An arginine projects from one helix of the target, a bacterial PSPA/IM30 family protein, with lysines and a leucine on one side of it and an isoleucine and alanines on the other. A second helical stretch, rich in glutamates, completes the site. The binder is an antibody Fv.

Target sequence: MSDLDKMRKKVRKLQLRAAIAKMALQDLVEGLPGKWADIQEVAEKTQAVNAELDVAKRELASMKNLG

Starting heavy and light chains: VH: EVQLVESGGGLVQPGGSLRLSCAASGFTFSDYFMNWVRQAPGKGLEWVGEIRTKAKSYTTHYAESVKGRFTISRDDSKNSLYLQMNSLKTEDTAVYYCARDFSLGPPVGGYGGDDNPWGQGTTVTVSS VL: DIVMTQTPLSLSVTPGQPASISCKSSQSVSRAGFLIYLNWVLQKPGQSPQRLIYEADMQSSGVPDRFSGSGSGTDFTLKISRVEAEDVGVYYCMQSFKDGTFGQGTKLEIK

All structures and changes in binding described here are computed predictions, unconfirmed by measurement. Numbering runs sequentially along each chain and follows no antibody convention. The starting design, which has no reliable bound pose, serves as the first lead.

Trial 1 combines heavy-chain L104N with light-chain L35I and M58F, and the variant is predicted to be a far better binder than the start. Light-chain F58, in CDR-L2, lies against target K10, K13, L14 and R17, where the leucine and the hydrocarbon stems of the basic residues offer a plausible bed for a ring. Light-chain I35 rests on target K45, which heavy-chain N104 only grazes. No mutation can be credited alone, and all three pass into the current lead.

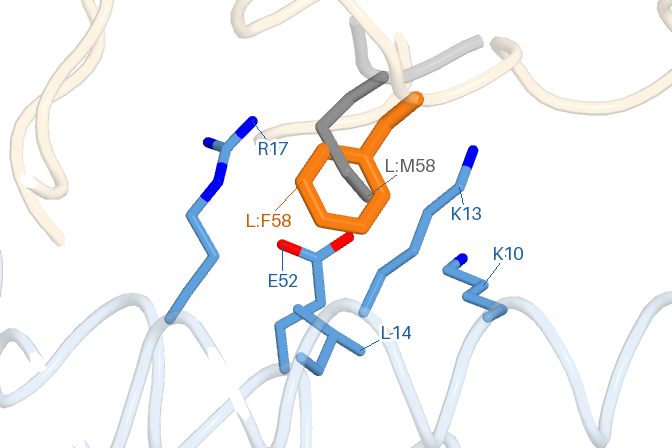
Light-chain M58F with target K10, K13, L14, R17 and E52, the old side chain in gray, the new one in orange and target residues in blue. The close-ups each come from a single predicted structure, whose polar contacts are dashed; the text goes by what most predictions agree on, which may be fewer bonds.

Trial 2 makes heavy-chain Y111G and G113R in CDR-H3, and predicted binding improves. The tyrosine's contact with target A48 disappears, while the new arginine lies along target E52 and forms a salt bridge with it. The charge pair probably outweighs the lost packing, although the glycine may also help the loop adjust. Both mutations are kept.

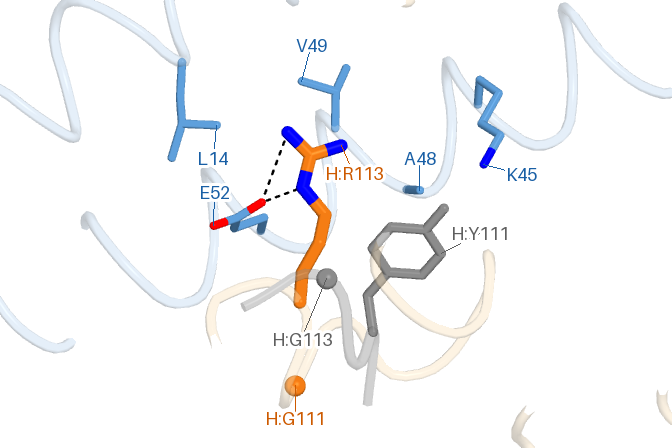
Heavy-chain Y111G and G113R with target L14, K45, A48, V49 and E52.

Trial 3 brings heavy-chain P107L and G110S together with light-chain D57V, and the computed verdict is far worse. Light-chain D57 has a salt bridge with target R17 and a backbone hydrogen bond with K13, and valine keeps neither. Heavy-chain position 107 also leaves target E44, while position 110 makes no lasting contact in either form. Removing an acid from this basic patch is a likely cost, and the current lead stands.

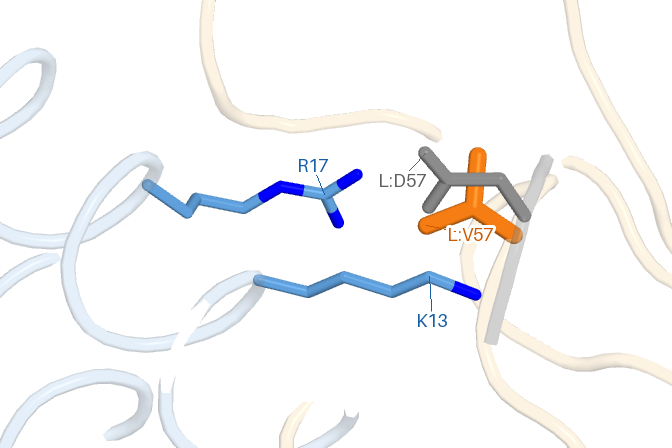
Light-chain D57V with target K13 and R17.

In trial 4, light-chain R31S, Y54S and F58Y give what is predicted to be a far worse binder, with no dependable pose. In the current lead, light-chain R31 pairs with target D38 and E41, and the framework residue Y54 hydrogen-bonds to target E52. Serine is probably too short for either job. The effect of adding a hydroxyl to light-chain F58 cannot be separated from these changes, and none is kept.

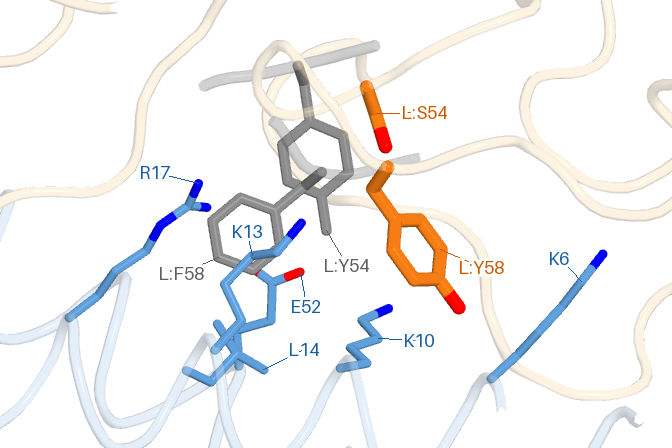
Light-chain F58Y and Y54S with target K6, K10, K13, L14, R17 and E52.

Trial 5 introduces heavy-chain P107H with light-chain E55D and D57K, and modelled binding deteriorates. Both light-chain salt bridges to target R17 vanish, as might follow from shortening one acid and reversing the charge of the other. The histidine only brushes target A48 and E52. The pose shifts, taking light-chain F34 off target I20, A21 and K45 and putting heavy-chain R113 near the like charges of target R17 and K45. A new salt bridge from heavy-chain D114 to target K13 apparently cannot compensate, and the variant is dropped.

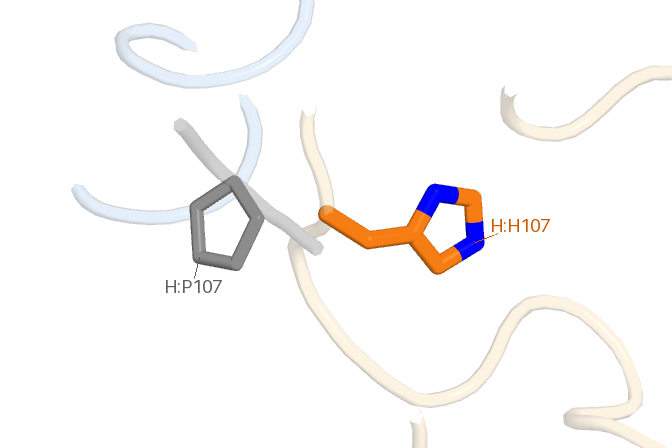
Heavy-chain P107H, with the old binder laid onto the new pose and no target residue near enough to draw.

Trial 6 restores two starting residues through heavy-chain R113G and light-chain I35L, and the prediction, in short, is far worse. Leucine still rests on target K45, but glycine gives up the salt bridge with target E52. Light-chain Y54 also loses its packing on that glutamate, and heavy-chain S103 its backbone hydrogen bond with target K45. The contacts point mainly to the missing arginine, without isolating it. The current lead is unchanged.

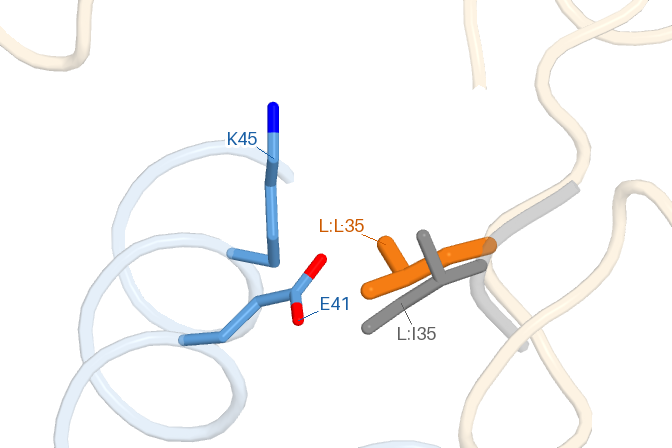
Light-chain I35L with target E41 and K45.

The trial 7 variant, light-chain F34V, Y37R and Y54A, looks far worse than the current lead in prediction and cannot be placed reliably. Light-chain F34 normally sits among target I20, A21, A24, K45 and T46, spanning both helical stretches, and shares a backbone hydrogen bond with target R17. Valine would fill less of that space. Replacing the tyrosines also removes their hydrogen bonds to target E41 and E52, and the set is discarded.

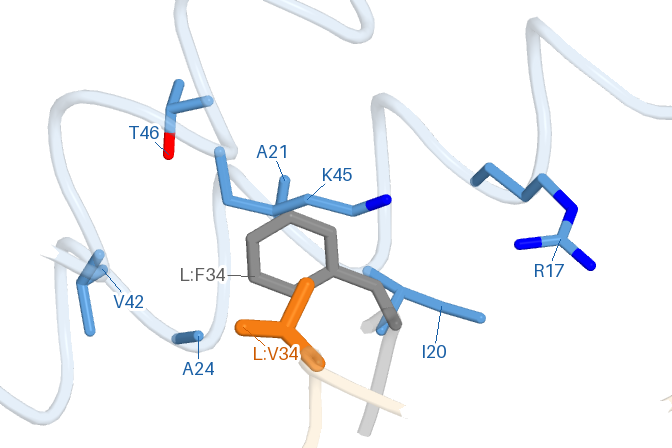
Light-chain F34V with target R17, I20, A21, A24, V42, K45 and T46.

With light-chain F34H, I35N and D57R in trial 8, predicted binding deteriorates sharply and no convincing pose emerges. Judged from the current lead, which stays in place, histidine and asparagine bring polar groups to surfaces that nonpolar side chains had covered. The new arginine would face target R17, turning an attraction into a likely repulsion.

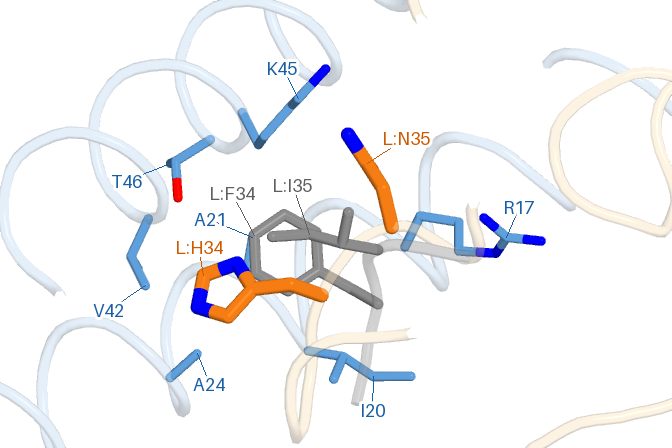
Light-chain F34H and I35N, laid onto the earlier pose, with target R17, I20, A21, A24, V42, K45 and T46.

Trial 9 pairs light-chain R31G with F34N, and the computed result is much worse, again without a settled pose. Glycine cannot form the salt bridges to target D38 and E41, and asparagine is a small, polar substitute for a ring lying on target I20 and the nearby alanines. CDR-L1 probably loses both its electrostatic and its hydrophobic hold. Neither mutation is retained.

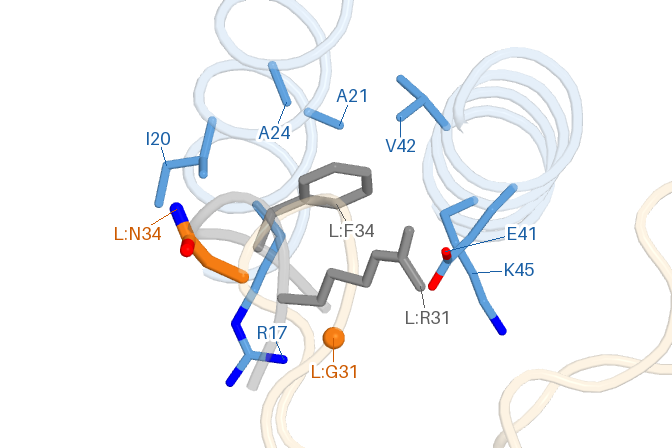
Light-chain F34N and R31G with target R17, I20, A21, A24, E41, V42 and K45.

Trial 10 tests heavy-chain S103D and D114N with light-chain F34E, and the variant is expected to bind far less well. It has no trustworthy pose, so the explanation rests on the old contacts. Glutamate would put a charge on a largely nonpolar patch, where shedding its water is costly. Heavy-chain D114N removes the charge that pairs with target K10, and S103D may disturb a backbone hydrogen bond with target K45. The current lead remains.

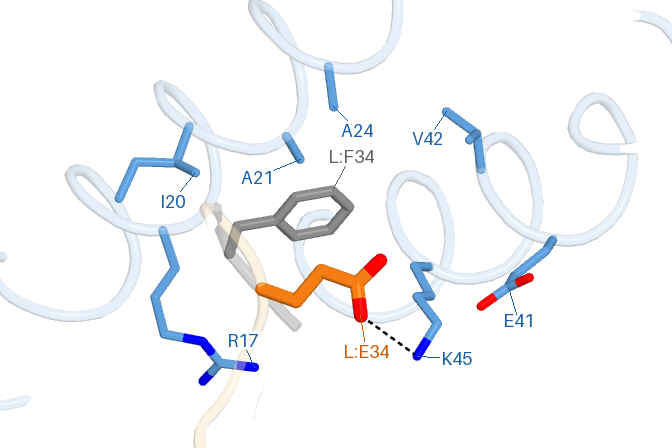
Light-chain F34E with target R17, I20, A21, A24, E41, V42 and K45.

After light-chain F34Y, E55T and F58G in trial 11, modelled binding falls steeply and the pose becomes uncertain. Threonine cannot replace the glutamate's salt bridge to target R17, and glycine leaves nothing to cover target K13, L14 and R17. Those losses could suffice, so the trial says little about tyrosine itself at light-chain position 34. The variant is set aside.

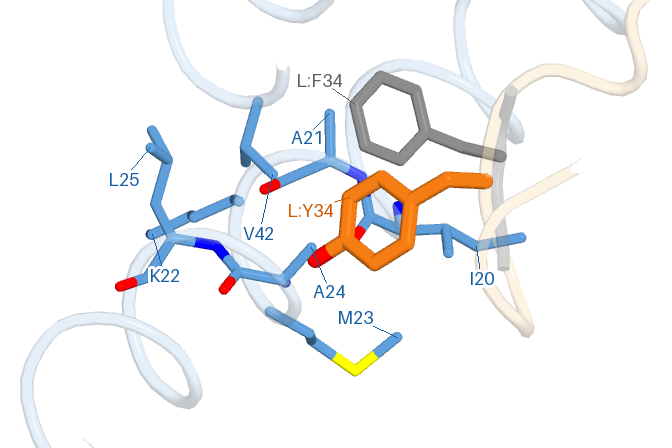
Light-chain F34Y, laid onto the earlier pose, with target I20 through L25 and V42.

Trial 12 makes heavy-chain S103D, P107D and R113L, and the prediction, in a word, is worse. Leucine keeps neither the arginine's salt bridge nor its packing with target E52. Heavy-chain D103 only skims target K45, and D107 loses the proline's contact with target E44. Adding acids while removing a base plausibly suits this glutamate-rich helix poorly, and nothing is carried forward.

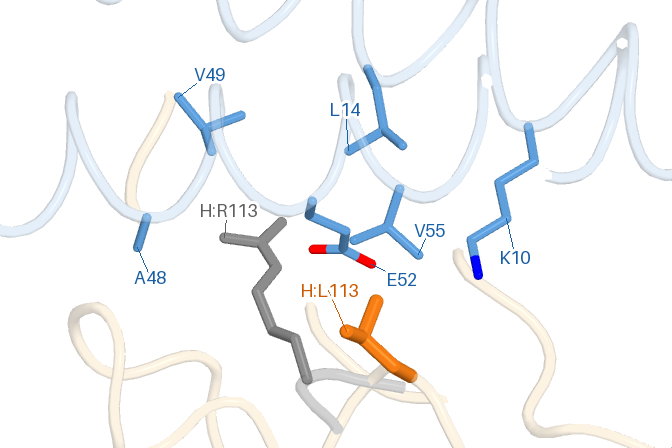
Heavy-chain R113L with target K10, L14, A48, V49, E52 and V55.

Trial 13 returns to starting residues with heavy-chain N104L and R113G and light-chain F58M, giving a far worse predicted binder. Methionine still covers the phenylalanine's patch, and heavy-chain position 104 has no lasting contact either way. Glycine, however, abandons target E52, while light-chain R31 loses its salt bridge to target D38 and light-chain F34 its contact with target T46. The parallel with trial 6 strengthens the case for heavy-chain R113, which the current lead retains.

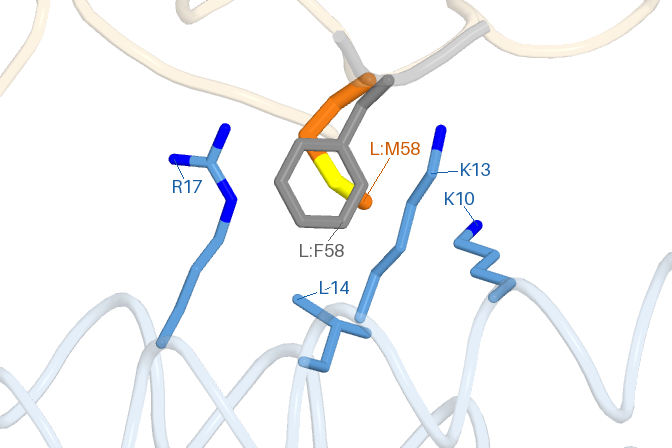
Light-chain F58M with target K10, K13, L14 and R17.

In trial 14, heavy-chain V108N accompanies light-chain F34W, and computed binding deteriorates greatly. Heavy-chain position 108 grazes target Q47 before and after. Tryptophan occupies much the same patch as phenylalanine and reaches target V49, but loses A24 and the backbone hydrogen bond with R17. The larger ring may seat the loop less well, though the heavy-chain mutation cannot be cleared of blame. Both are dropped.

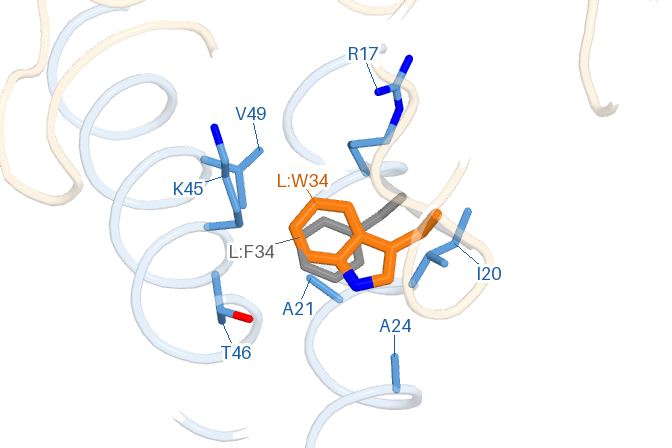
Light-chain F34W with target R17, I20, A21, A24, K45, T46 and V49.

Trial 15 combines heavy-chain T53N and D115V with light-chain F97L, and the predicted verdict is better. These positions lie in CDR-H2, CDR-H3 and CDR-L3 respectively, and none touches the target consistently before or after, so the contacts do not explain the gain. All three mutations join the current lead.

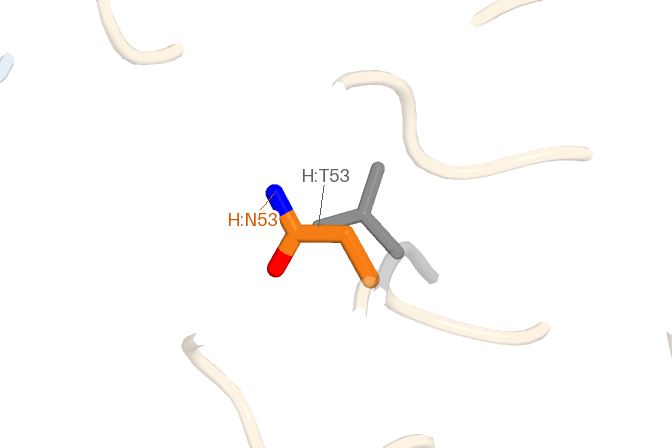
Heavy-chain T53N, with no target residue near enough to draw.

The trial 16 variant, heavy-chain N104F, P106Y and P107D, is predicted to bind neither better nor worse than the current lead. A backbone hydrogen bond with target K45 and packing on target Q47 are lost, while heavy-chain position 106 moves from target E44 to E52. Heavy-chain D114 also no longer sits near the like charge of target E52. Gains and losses may cancel, and the current lead is kept.

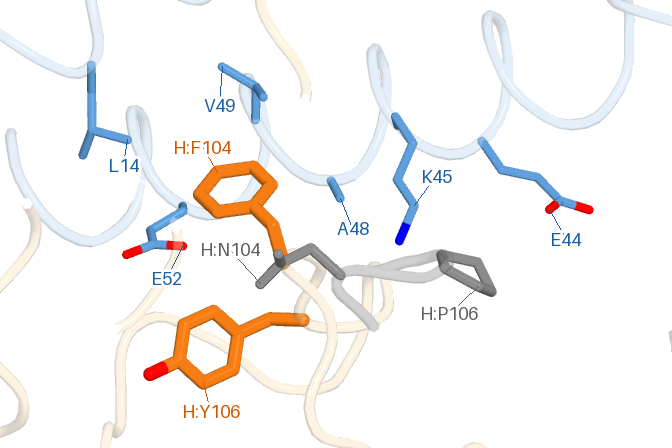
Heavy-chain N104F and P106Y with target L14, E44, K45, A48, V49 and E52.

Trial 17 introduces heavy-chain N104Y and P107N with light-chain F58L, and predicted binding declines. Leucine reaches target K13 and R17 but misses L14. The hydrogen bond with target K45 and the contact with Q47 go, as in trial 16, but now heavy-chain R113 also parts from target E52. That loss and the smaller light-chain side chain may explain the difference. The variant is not adopted.

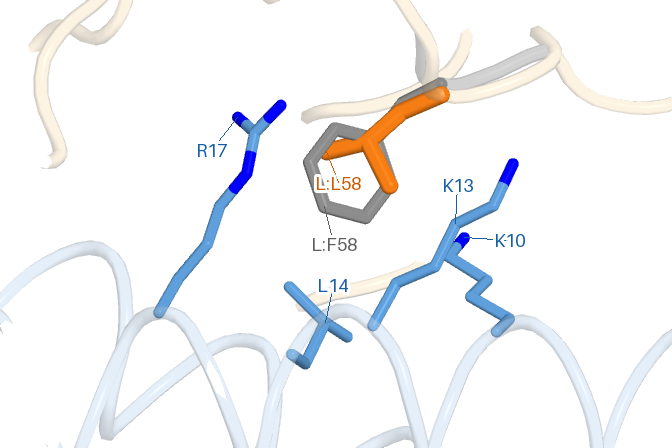
Light-chain F58L with target K10, K13, L14 and R17.

Trial 18 joins heavy-chain P107Q to light-chain R31Y and A32F, and the computed outcome is worse. The new phenylalanine settles against target D38 and V42, but the tyrosine forfeits the salt bridges to target D38 and E41. Glutamine trades the proline's packing on target Q47 for a glancing contact with A51. The added nonpolar contact seems not to repay these losses, and the current lead stands.

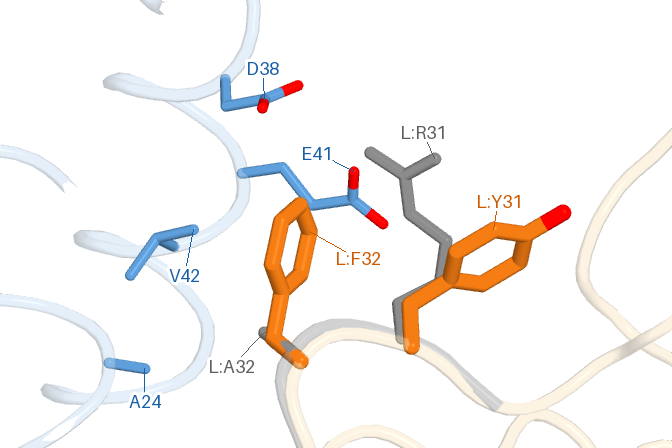
Light-chain A32F and R31Y with target A24, D38, E41 and V42.

The best design overall is that of trial 15, which has a confidently modelled interface and is predicted to bind far better than the start. It carries heavy-chain T53N, L104N, Y111G, G113R and D115V, with light-chain L35I, M58F and F97L.

Final sequences: VH: EVQLVESGGGLVQPGGSLRLSCAASGFTFSDYFMNWVRQAPGKGLEWVGEIRNKAKSYTTHYAESVKGRFTISRDDSKNSLYLQMNSLKTEDTAVYYCARDFSNGPPVGGGGRDVNPWGQGTTVTVSS VL: DIVMTQTPLSLSVTPGQPASISCKSSQSVSRAGFIIYLNWVLQKPGQSPQRLIYEADFQSSGVPDRFSGSGSGTDFTLKISRVEAEDVGVYYCMQSLKDGTFGQGTKLEIK

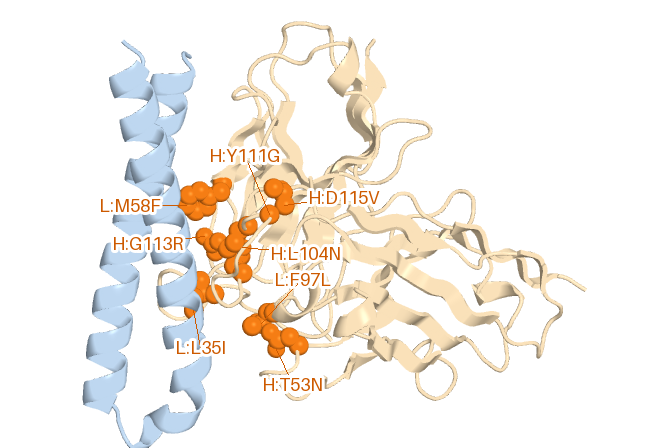
The whole final complex, with the target in pale blue, the binder in pale orange and side chains that differ from the start as orange spheres.

Against this target, the predictions favor nonpolar packing flanked by matched charges, much of it supplied by the light chain. Phenylalanine suits light-chain position 34, between target I20, A21 and A24 on one helix and K45 and T46 on the other. It also suits light-chain position 58, over target K13, L14 and R17. Light-chain I35 and Y37 cover target K45, while light-chain Y37 and Y54 hydrogen-bond to target E41 and E52 respectively. The favored charges are acids at light-chain 55 and 57 facing target R17, arginine at light-chain 31 facing target D38 and E41, and arginine at heavy-chain 113 facing target E52.

Heavy-chain positions 104, 106 and 107 appear more forgiving, at least in one combination. The predictions disfavor variants that remove or reverse the paired charges, truncate the tyrosines, or make light-chain F34 smaller, more polar or bulkier. Because every trial changes several residues, each of these preferences is an inference, firmest where different combinations point the same way.